# Designing a nanobody against a bacterial nucleotidyltransferase domain protein

Our target is a nucleotidyltransferase domain protein from bacteria: MPIAKDKKDYVNKIMDEIVGSMRRIFGDDLRQVILFGSYARGEEEVYSDMDVMVLVNLRDAELCKYNNVLAEVMTDISVKYGVLPAIIDKNYEQFYHWLPVLPFYRNVKNEGIEFYAS

Our starting nanobody, numbered sequentially along its chain, is: QVQLVESGGGLVQAGGSLRLSCAASGRTSSIYIVGWFRQAPGKERDIVAAISWSDGSTYYADSVKGRFTISRDNAKNTVYLQMNSLKPEDTAVYYCNAGYIDSGSGREITSWGQGTQVTVSS

The two are predicted to dock like this:
């Protein structure tokens, strides 16, 4: 018998911690955090990535300076919960400008579960 | 490192036509998509049309379907927007935007052109 409620509660706990970390890292620049992919569809398997889109008020050229701190968050979450987070940071306005065109962005918007919005 | 220059804007009567050009220069080999956007006074910048570099597929906003055609000339690294049956509502600054892979960071980033004014008189 699958225990989908317990797994959903577990995923929500992890996402709450990720949101807390994103708020500490990006502060007022943080606009949205979206769980997408197999975890959002309830189709995750052992070793599935936990895909997380983080939309911020920072230009894409500025985002590479956050690579190390995001890697630390992903490592800490992996060690604590035994999951494989894949955090993708993107500029909020560019995401929504290209949303009508790019299938990846449409998939994130359509299947994604929003855990933070400001 | 992709620079974009738009041209072809101007003043035209309703029902007329214009052809916009977006010439890309610099490190153009990693472009994967080019789009035309427009911004009317007091409005946000909205997508008009886009063309994929990988398979040539196109996108059009509902407001321009059947009137506008996007195309590309890979040899010239140029994207065109043929704008027919123009309406006063098409009046805006038209911007070209290219999505490409930045060689230094490996990230997908975009560049905007400076824009070209299109004015459609009634």
């Amino acid at each position: 018998m699958p225990i989908a409620k317990d797994k959903k509660d577990y995923v929500n706990k992890i996402m709450d911690e990720i949101v807390g970390s994103m708020r500490r890292i990006f502060g007022d620049d943080l606009r949205q955090v979206i769980l997408f992919g197999s975890y959002a569809r309830g189709e995750e398997e052992v070793y599935s990535d936990m895909d997380v889109m983080v939309l911020v008020n920072l230009r894409d050229a500025e985002l590479c300076k956050y690579n190390n701190v995001l890697a630390e968050v992903m490592t800490d979450i992996s060690v604590k919960y035994g999951v494989l987070p894949a955090i993708i940071d993107k500029n909020y306005e560019q995401f929504y400008h290209w949303l009508p065109v790019l299938p990846f962005y449409r998939n994130v918007k359509n299947e994604g579960i929003e855990f933070y919005a400001s | 490192q992709v620079q974009l220059v738009e041209s072809g804007g101007g003043l035209v009567q309703a029902g007329g036509s214009l052809r916009l050009s977006c010439a890309a220069s610099g490190r153009t080999s990693s472009i994967y998509i080019v789009g035309w956007f427009r911004q009317a006074p007091g409005k946000e910048r909205d997508i008009v049309a886009a063309i994929s570099w990988s398979d040539g597929s196109t996108y059009y906003a509902d407001s321009v379907k059947g009137r506008f055609t996007i195309s590309r000339d890979n040899a010239k690294n140029t994207v065109y927007l043929q704008m027919n049956s123009l309406k006063p509502e098409d009046t805006a600054v038209y911007y070209c935007n290219a999505g490409y892979i930045d060689s230094g960071s490996g990230r997908e980033i975009t560049s905007w052109g400076q824009g070209t004014q299109v004015t459609v008189s009634s």

Every structure and binding effect here is a computed prediction, and none comes from a measurement.

## Around the target's Pro100, Val101 and Gln94

We begin with I33V/Y59R/S105N. The binder's Ile33, in CDR1, rests on target Trp98. Its Tyr59, in CDR2, lies against target Pro100 and Val101, and its Ser105, in CDR3, grazes target Cys64. This variant is predicted to lose a great deal of affinity. We get no reliable bound structure, so we have no new contacts to read. Trimming one nonpolar contact and putting a charge beside another could both hurt, but we cannot separate the three changes.

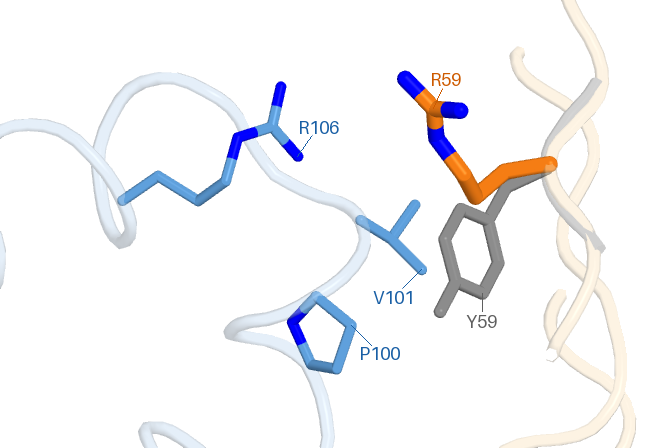
Y59R, overlaid on the earlier pose near target Pro100, Val101 and Arg106, with the old side chain gray, the new one orange and the target's residues blue. Throughout, dashed lines are the polar contacts of just the one model drawn; a bond that most other predictions lack is treated as absent in the text.

Now take T110P. The binder's Thr110, late in CDR3, sits against Gln94 on a target helix. The variant probably binds less strongly, according to the prediction, and its placement is uncertain. Proline removes the backbone NH and restricts the chain, which may disturb how this loop meets the target.

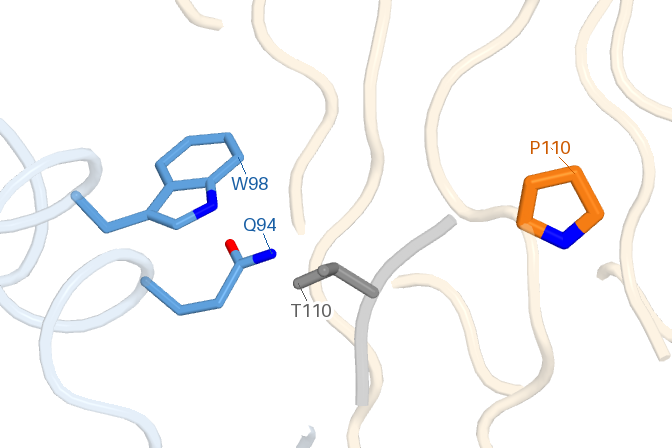
T110P, overlaid on the earlier pose beside target Gln94 and Trp98.

## CDR3 and the target's Asp89

The next design is N97H/R107K/T110E, all in CDR3. The binder's Asn97 touches and hydrogen-bonds to target Trp98, and Thr110 meets target Gln94. The binder's Arg107 lies along target Leu63 and Cys64, hydrogen-bonds to Asn67 and forms a salt bridge with Asp89. Think of this trio as a predicted downgrade to binding. No dependable pose emerges. Lysine keeps the charge but lacks arginine's broad, flat group of hydrogen-bond donors, which is one possible cost among several.

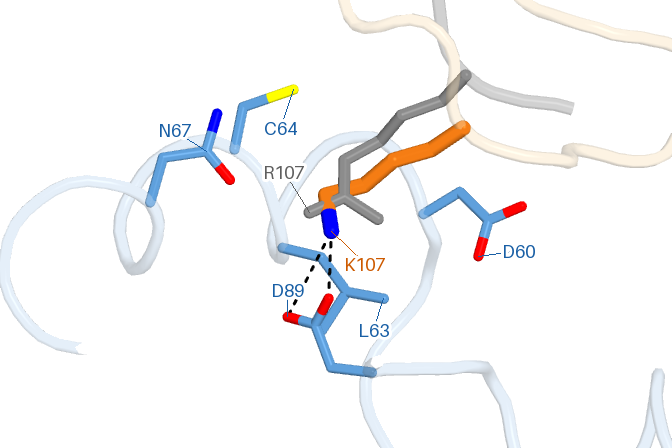
R107K among target Asp60, Leu63, Cys64, Asn67 and Asp89.

With A50L/S105G/R107M, we alter the binder's Ala50, a CDR2 residue touching target Val101, along with Ser105 near target Cys64 and Arg107, the partner of target Asp89. The computed verdict is that the combination destabilizes binding. The arrangement is unresolved, but we know methionine cannot form a salt bridge, and leucine needs more room than alanine. Either might contribute.

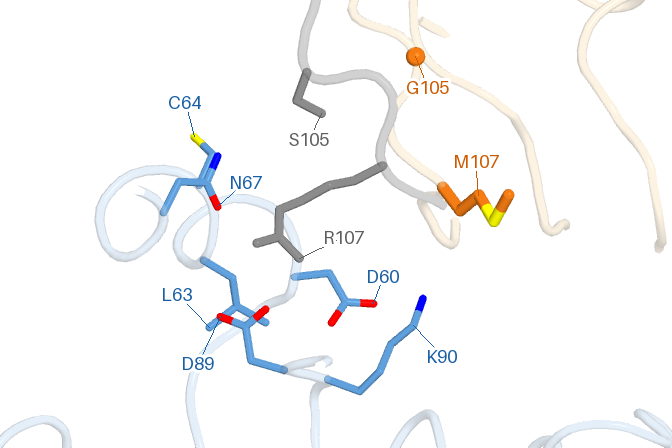
R107M and S105G, overlaid on the earlier pose near target Leu63, Cys64, Asn67 and Asp89.

## CDR2 and the target's Asp60

Consider Y59N/S105E/I109Y. The binder's Tyr59 covers target Pro100 and Val101, Ser105 brushes target Cys64, and Ile109, in CDR3, leans on target Asp60. This is one to drop, since it is expected to bind far worse. We cannot place it with confidence. Asparagine offers much less nonpolar surface than tyrosine, though the new charge and the new ring in CDR3 could matter too.

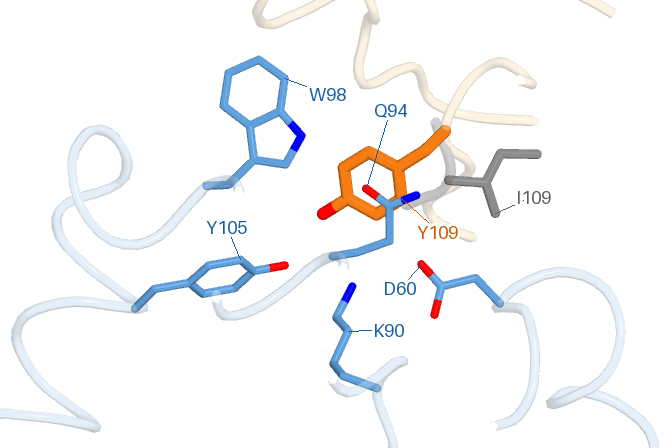
I109Y, overlaid on the earlier pose near target Asp60, Lys90 and Gln94.

What about Y59F alone? The binder keeps its ring at the position facing target Pro100 and Val101, and gives up only the hydroxyl. With Y59F, predicted binding comes out weaker than for the best design so far, and the pose is unreliable. So the hydroxyl seems to matter, although the starting contacts do not explain why.

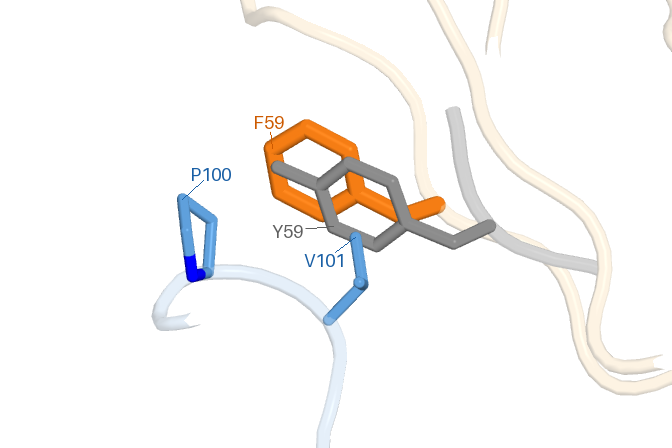
Y59F next to target Pro100 and Val101.

Next comes V34M/A50W/I109N. The binder's Val34, in CDR1, has only a glancing contact with target Trp98, while Ala50 meets target Val101 and Ile109 meets target Asp60. The variant loses affinity heavily in the prediction, with no trustworthy complex to inspect. Tryptophan is an enormous replacement for an alanine already touching the target, so crowding is a reasonable guess.

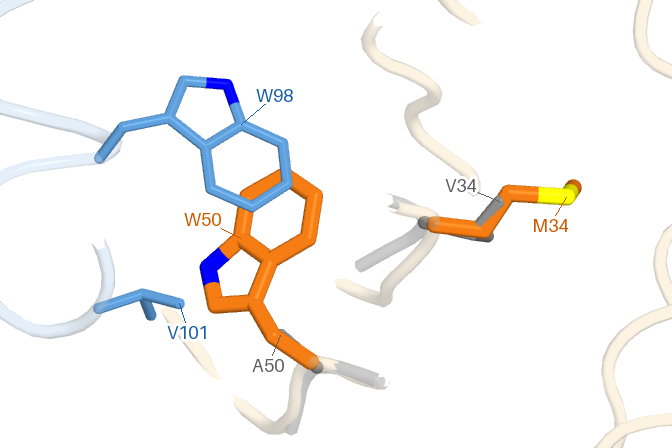
A50W and V34M, overlaid on the earlier pose near target Trp98 and Val101.

We then see I109N by itself, a polar replacement for the binder's isoleucine against target Asp60. It probably binds about as strongly, by prediction, and we do not carry it forward. Asn109 just skims target Gln94. Elsewhere, the binder's Ile33 reaches target Val101, Arg107 reaches target Asp60, and Asn97 shifts its hydrogen bond from target Trp98 to target His97. Framework Ile47 loses touch with target Pro100 and Val101. These gains and losses may cancel, and the result points toward V34M or A50W as the trouble in the previous design.

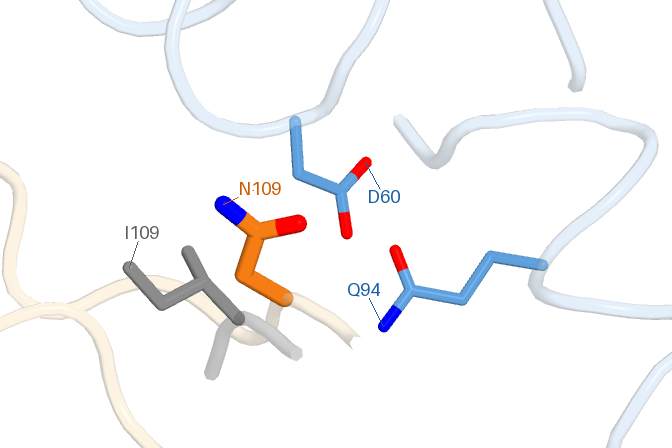
I109N with target Asp60 and Gln94.

I109Y puts a large aromatic side chain at that same binder position beside target Asp60. Think of it as a downgrade in modelled binding. Without a firm pose the cause stays open, but a position that tolerates asparagine apparently does not accept everything.

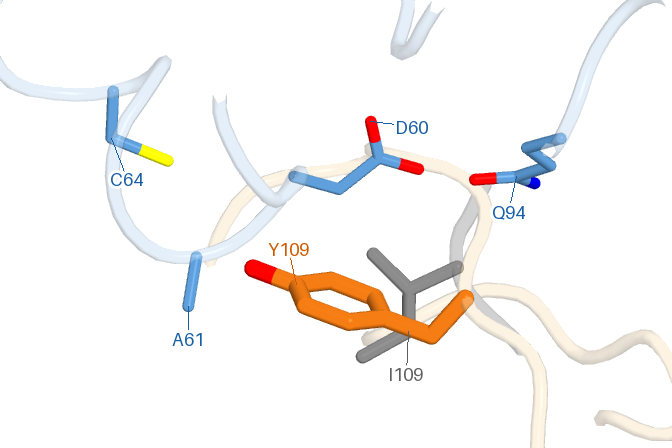
I109Y near target Asp60, Ala61, Cys64 and Gln94.

Back in CDR2, Y59T replaces the binder's ring over target Pro100 and Val101 with a short side chain that still has a hydroxyl. The change is predicted to be destabilizing for binding, and the structure is uncertain. Neither phenylalanine nor threonine stands in for tyrosine, which suggests that ring and hydroxyl are needed together.

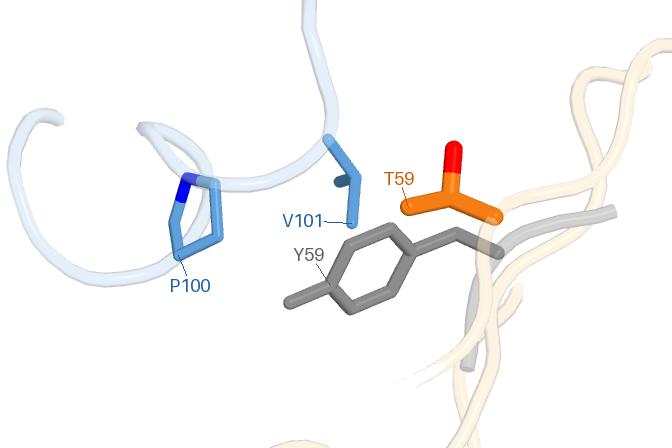
Y59T beside target Pro100 and Val101.

## The target's Lys90 and Trp98

R107Y/E108L/T110Y changes three CDR3 residues. The binder's Arg107 forms its salt bridge with target Asp89, Glu108 forms another with target Lys90, and Thr110 touches target Gln94. We drop this variant, as it is modelled to bind worse. There is no convincing pose, but both charge pairs are necessarily gone. Uncharged bulk may be a poor match for that part of the target.

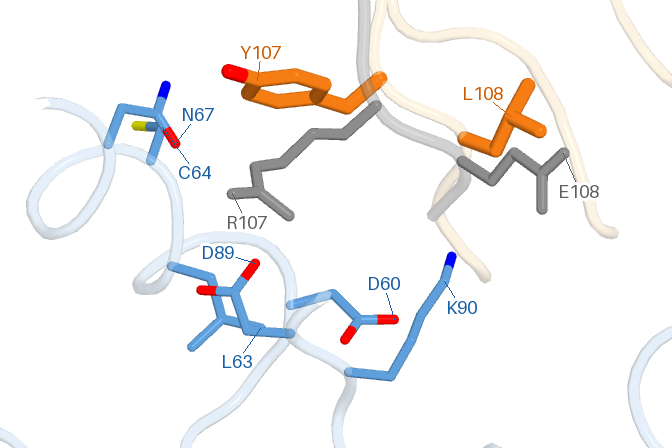
R107Y and E108L, overlaid on the earlier pose near target Asn67, Asp89 and Lys90.

Now to I33L/G35V/Y59N. In CDR1, the binder's Ile33 presses on target Trp98 and Gly35 only just reaches it, while Tyr59 lies over target Pro100 and Val101. With these changes, computed binding comes out far weaker than for the best design so far. The binding mode is unclear. Losing the tyrosine fits what we have seen, and reshaping CDR1 beside the tryptophan may add to the cost.

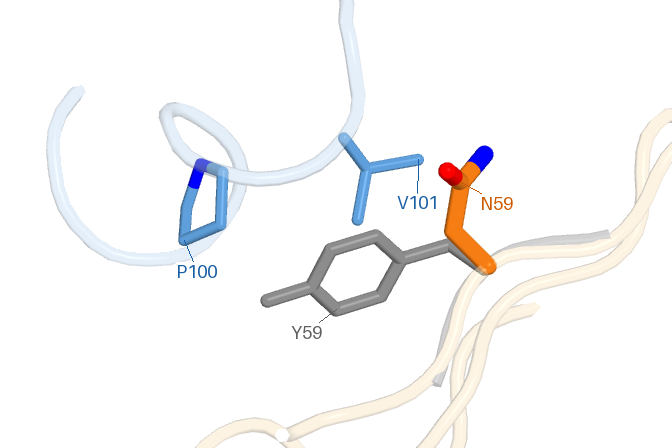
Y59N, overlaid on the earlier pose at target Pro100 and Val101.

V34H changes a single binder residue, the valine that makes slight contact with target Trp98. The variant is expected to lose affinity and has no settled pose. So slight a contact hardly explains that. This position usually points into a nanobody's core, where a polar ring could unsettle the support for CDR1.

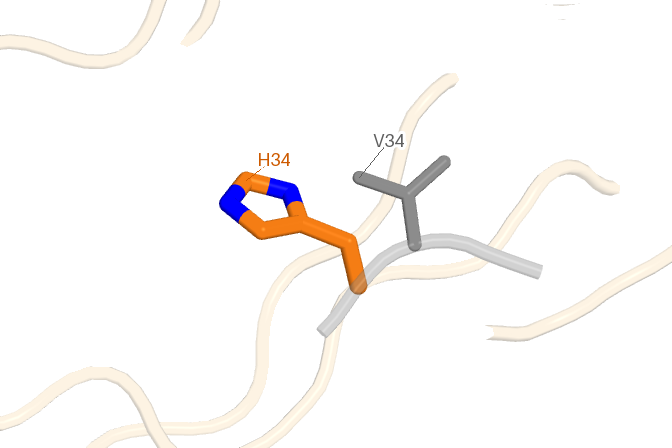
V34H, with no target residue close enough to be drawn.

In G35L/Y59V/N97D, the binder's Gly35 is at the edge of target Trp98, Asn97 hydrogen-bonds to that tryptophan, and Tyr59 contacts target Pro100 and Val101. The prediction is that this variant probably binds less strongly. We cannot say how it sits. It brings bulk and charge close to the tryptophan while removing the tyrosine, so several explanations compete.

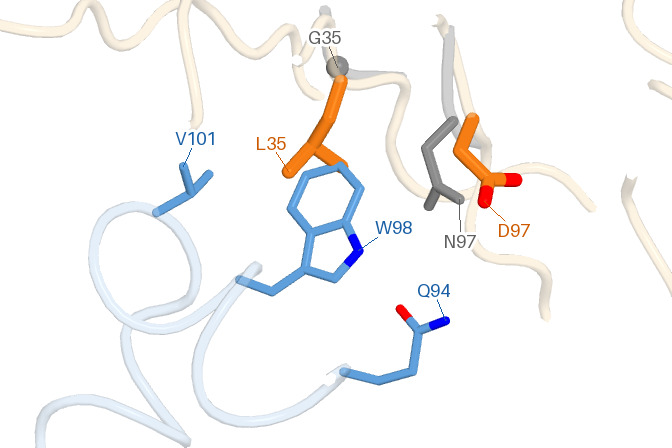
N97D and G35L, overlaid on the earlier pose near target Gln94, Trp98 and Val101.

## The target helix from Gln94 to Trp98

T110D introduces a short acidic side chain where the binder's threonine meets target Gln94. Think of it as a predicted upgrade to binding, and we carry it forward as the best design so far. Asp110 still rests on target Gln94, while the binder's Asn97 loses its hydrogen bond to target Trp98. Those contacts do not explain the gain. Unlike proline, aspartate keeps the backbone NH, and its carboxylate may suit the polar surroundings.

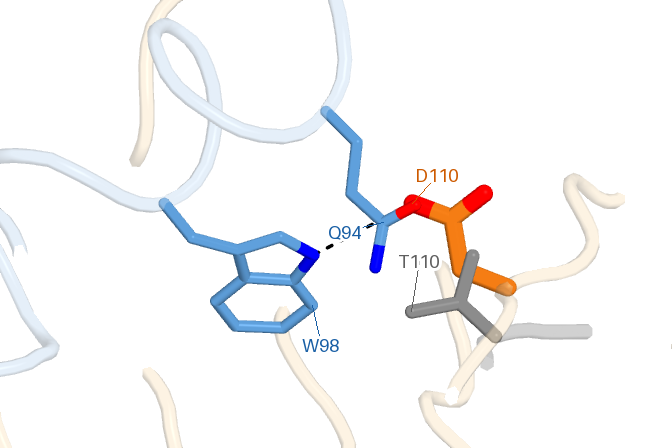
T110D beside target Gln94 and Trp98.

On that background we try Y32L/G35T/I109R. The binder's Tyr32, in CDR1, brushes target Gln94, Gly35 brushes target Trp98, and Ile109 contacts target Asp60. The verdict from the calculation is strongly destabilizing for binding, with no credible pose. You might expect arginine to pair with the aspartate, but any such benefit fails to rescue the combination. Once again, a design that enlarges the binder's Gly35 fares poorly, though always alongside other changes.

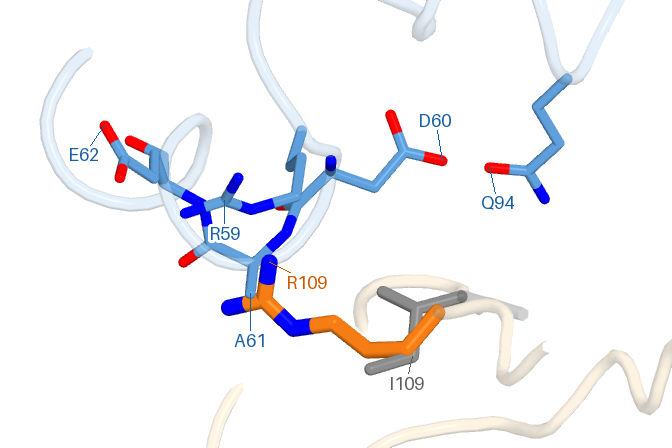
I109R, overlaid on the earlier pose near target Arg59, Asp60, Ala61 and Glu62.

Next is V34I/G99I/G106F, also added to T110D. The binder's Val34 grazes target Trp98, and its two CDR3 glycines, Gly99 and Gly106, make no steady contact with the target. This variant is a keeper, predicted to bind far better, and it becomes the best design so far.

The new Ile99 packs against target Trp98. The binder's Ala50 now touches that tryptophan too, and Asn97 regains its hydrogen bond to it, while Ile109 leaves target Asp60. Ile34 still only grazes the tryptophan, and Phe106 finds no lasting partner on the target. Enclosing the large aromatic side chain more fully is an attractive explanation, and replacing two glycines may also stiffen CDR3. Because the three changes arrive together, none can claim the credit.

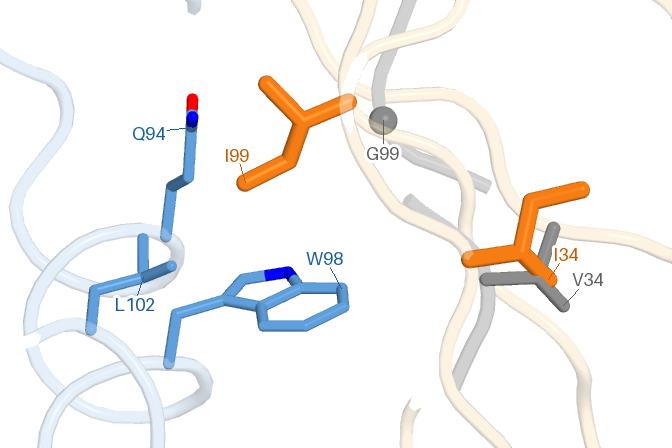
G99I and V34I near target Gln94, Trp98 and Leu102.

## CDR3 beside the target's Lys90 and Ala61

From there we make G35D/S105D/E108D. The binder's Gly35 and Ser105 lightly touch target Trp98 and Cys64, respectively, and Glu108 now holds target Lys90 through a backbone hydrogen bond. With these three aspartates, predicted binding comes out far weaker than for the best design so far. No reliable arrangement appears. Burying a charge near the tryptophan could be costly, and extra negative charge in CDR3 might be repelled by the target's Asp60 and Asp89.

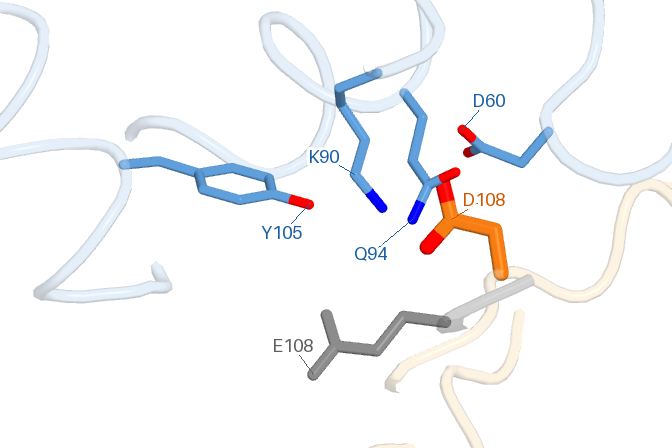
E108D, overlaid on the earlier pose near target Asp60, Lys90, Gln94 and Tyr105.

I109F replaces the binder's isoleucine, which now rests on target Ala61. The variant is predicted to keep about the same affinity, so we stay with isoleucine. Phe109 touches both Asp60 and Ala61 of the target. The binder's Arg107 gains packing against target Asp60 but loses it against target Cys64, and the binder's Asp110 comes close to the like-charged target Asp60. The added contact may be offset by that repulsion. Tyrosine fared worse here, but on a different background, so we cannot simply blame its hydroxyl.

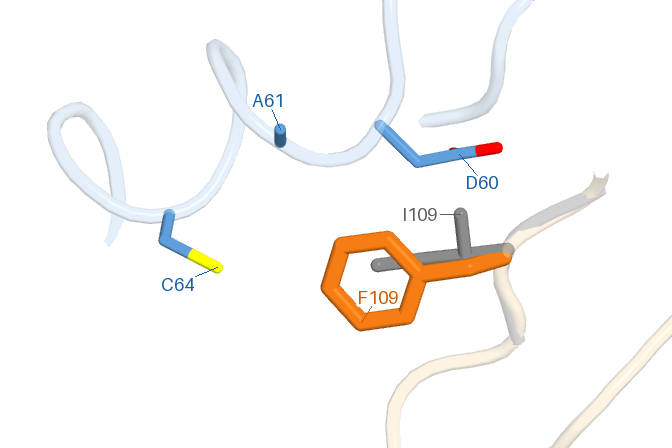
I109F with target Asp60, Ala61 and Cys64.

## What this target wants from a binder

The best design overall carries V34I/G99I/G106F/T110D, and it is predicted to bind far better than the start, with a confidently modelled interface: QVQLVESGGGLVQAGGSLRLSCAASGRTSSIYIIGWFRQAPGKERDIVAAISWSDGSTYYADSVKGRFTISRDNAKNTVYLQMNSLKPEDTAVYYCNAIYIDSGSFREIDSWGQGTQVTVSS

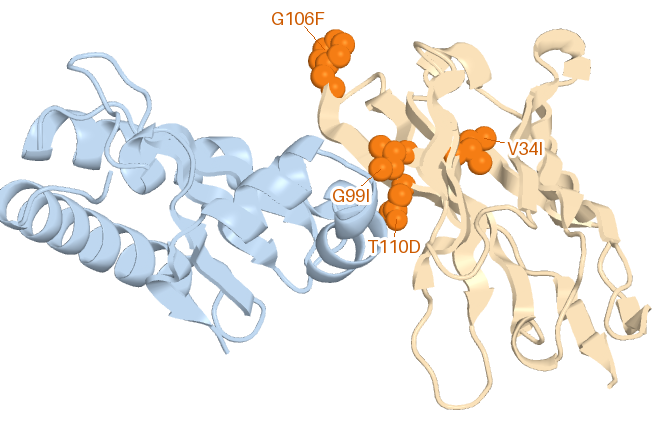
The whole final complex, with the target pale blue, the binder pale orange and the side chains that differ from the start as orange spheres.

The predictions favor a close, largely nonpolar enclosure of target Trp98. The binder supplies it with Ile33, Phe37, Ala50 and Ile99, plus a hydrogen bond from Asn97, while framework Phe37 and Trp112 meet target His97. Next door, target Pro100 and Val101 are covered by the binder's Ile47 and Tyr59, and both single replacements of that tyrosine weaken predicted binding.

Along CDR3, they favor keeping Arg107, which finishes with salt bridges to target Asp60 and Asp89 and lies against target Leu63 and Cys64. The binder's Glu108 holds target Lys90 by a backbone hydrogen bond, and aspartate is preferred at binder position 110, against target Gln94. Position 109 tolerates asparagine or phenylalanine in the backgrounds tried, without benefit.

As for what to avoid, the predictions disfavor histidine at binder position 34, tyrosine at 109 and proline at 110. They also lean against enlarging the binder's Gly35 or Ala50 and against replacing its Arg107, although that evidence comes only from combined changes.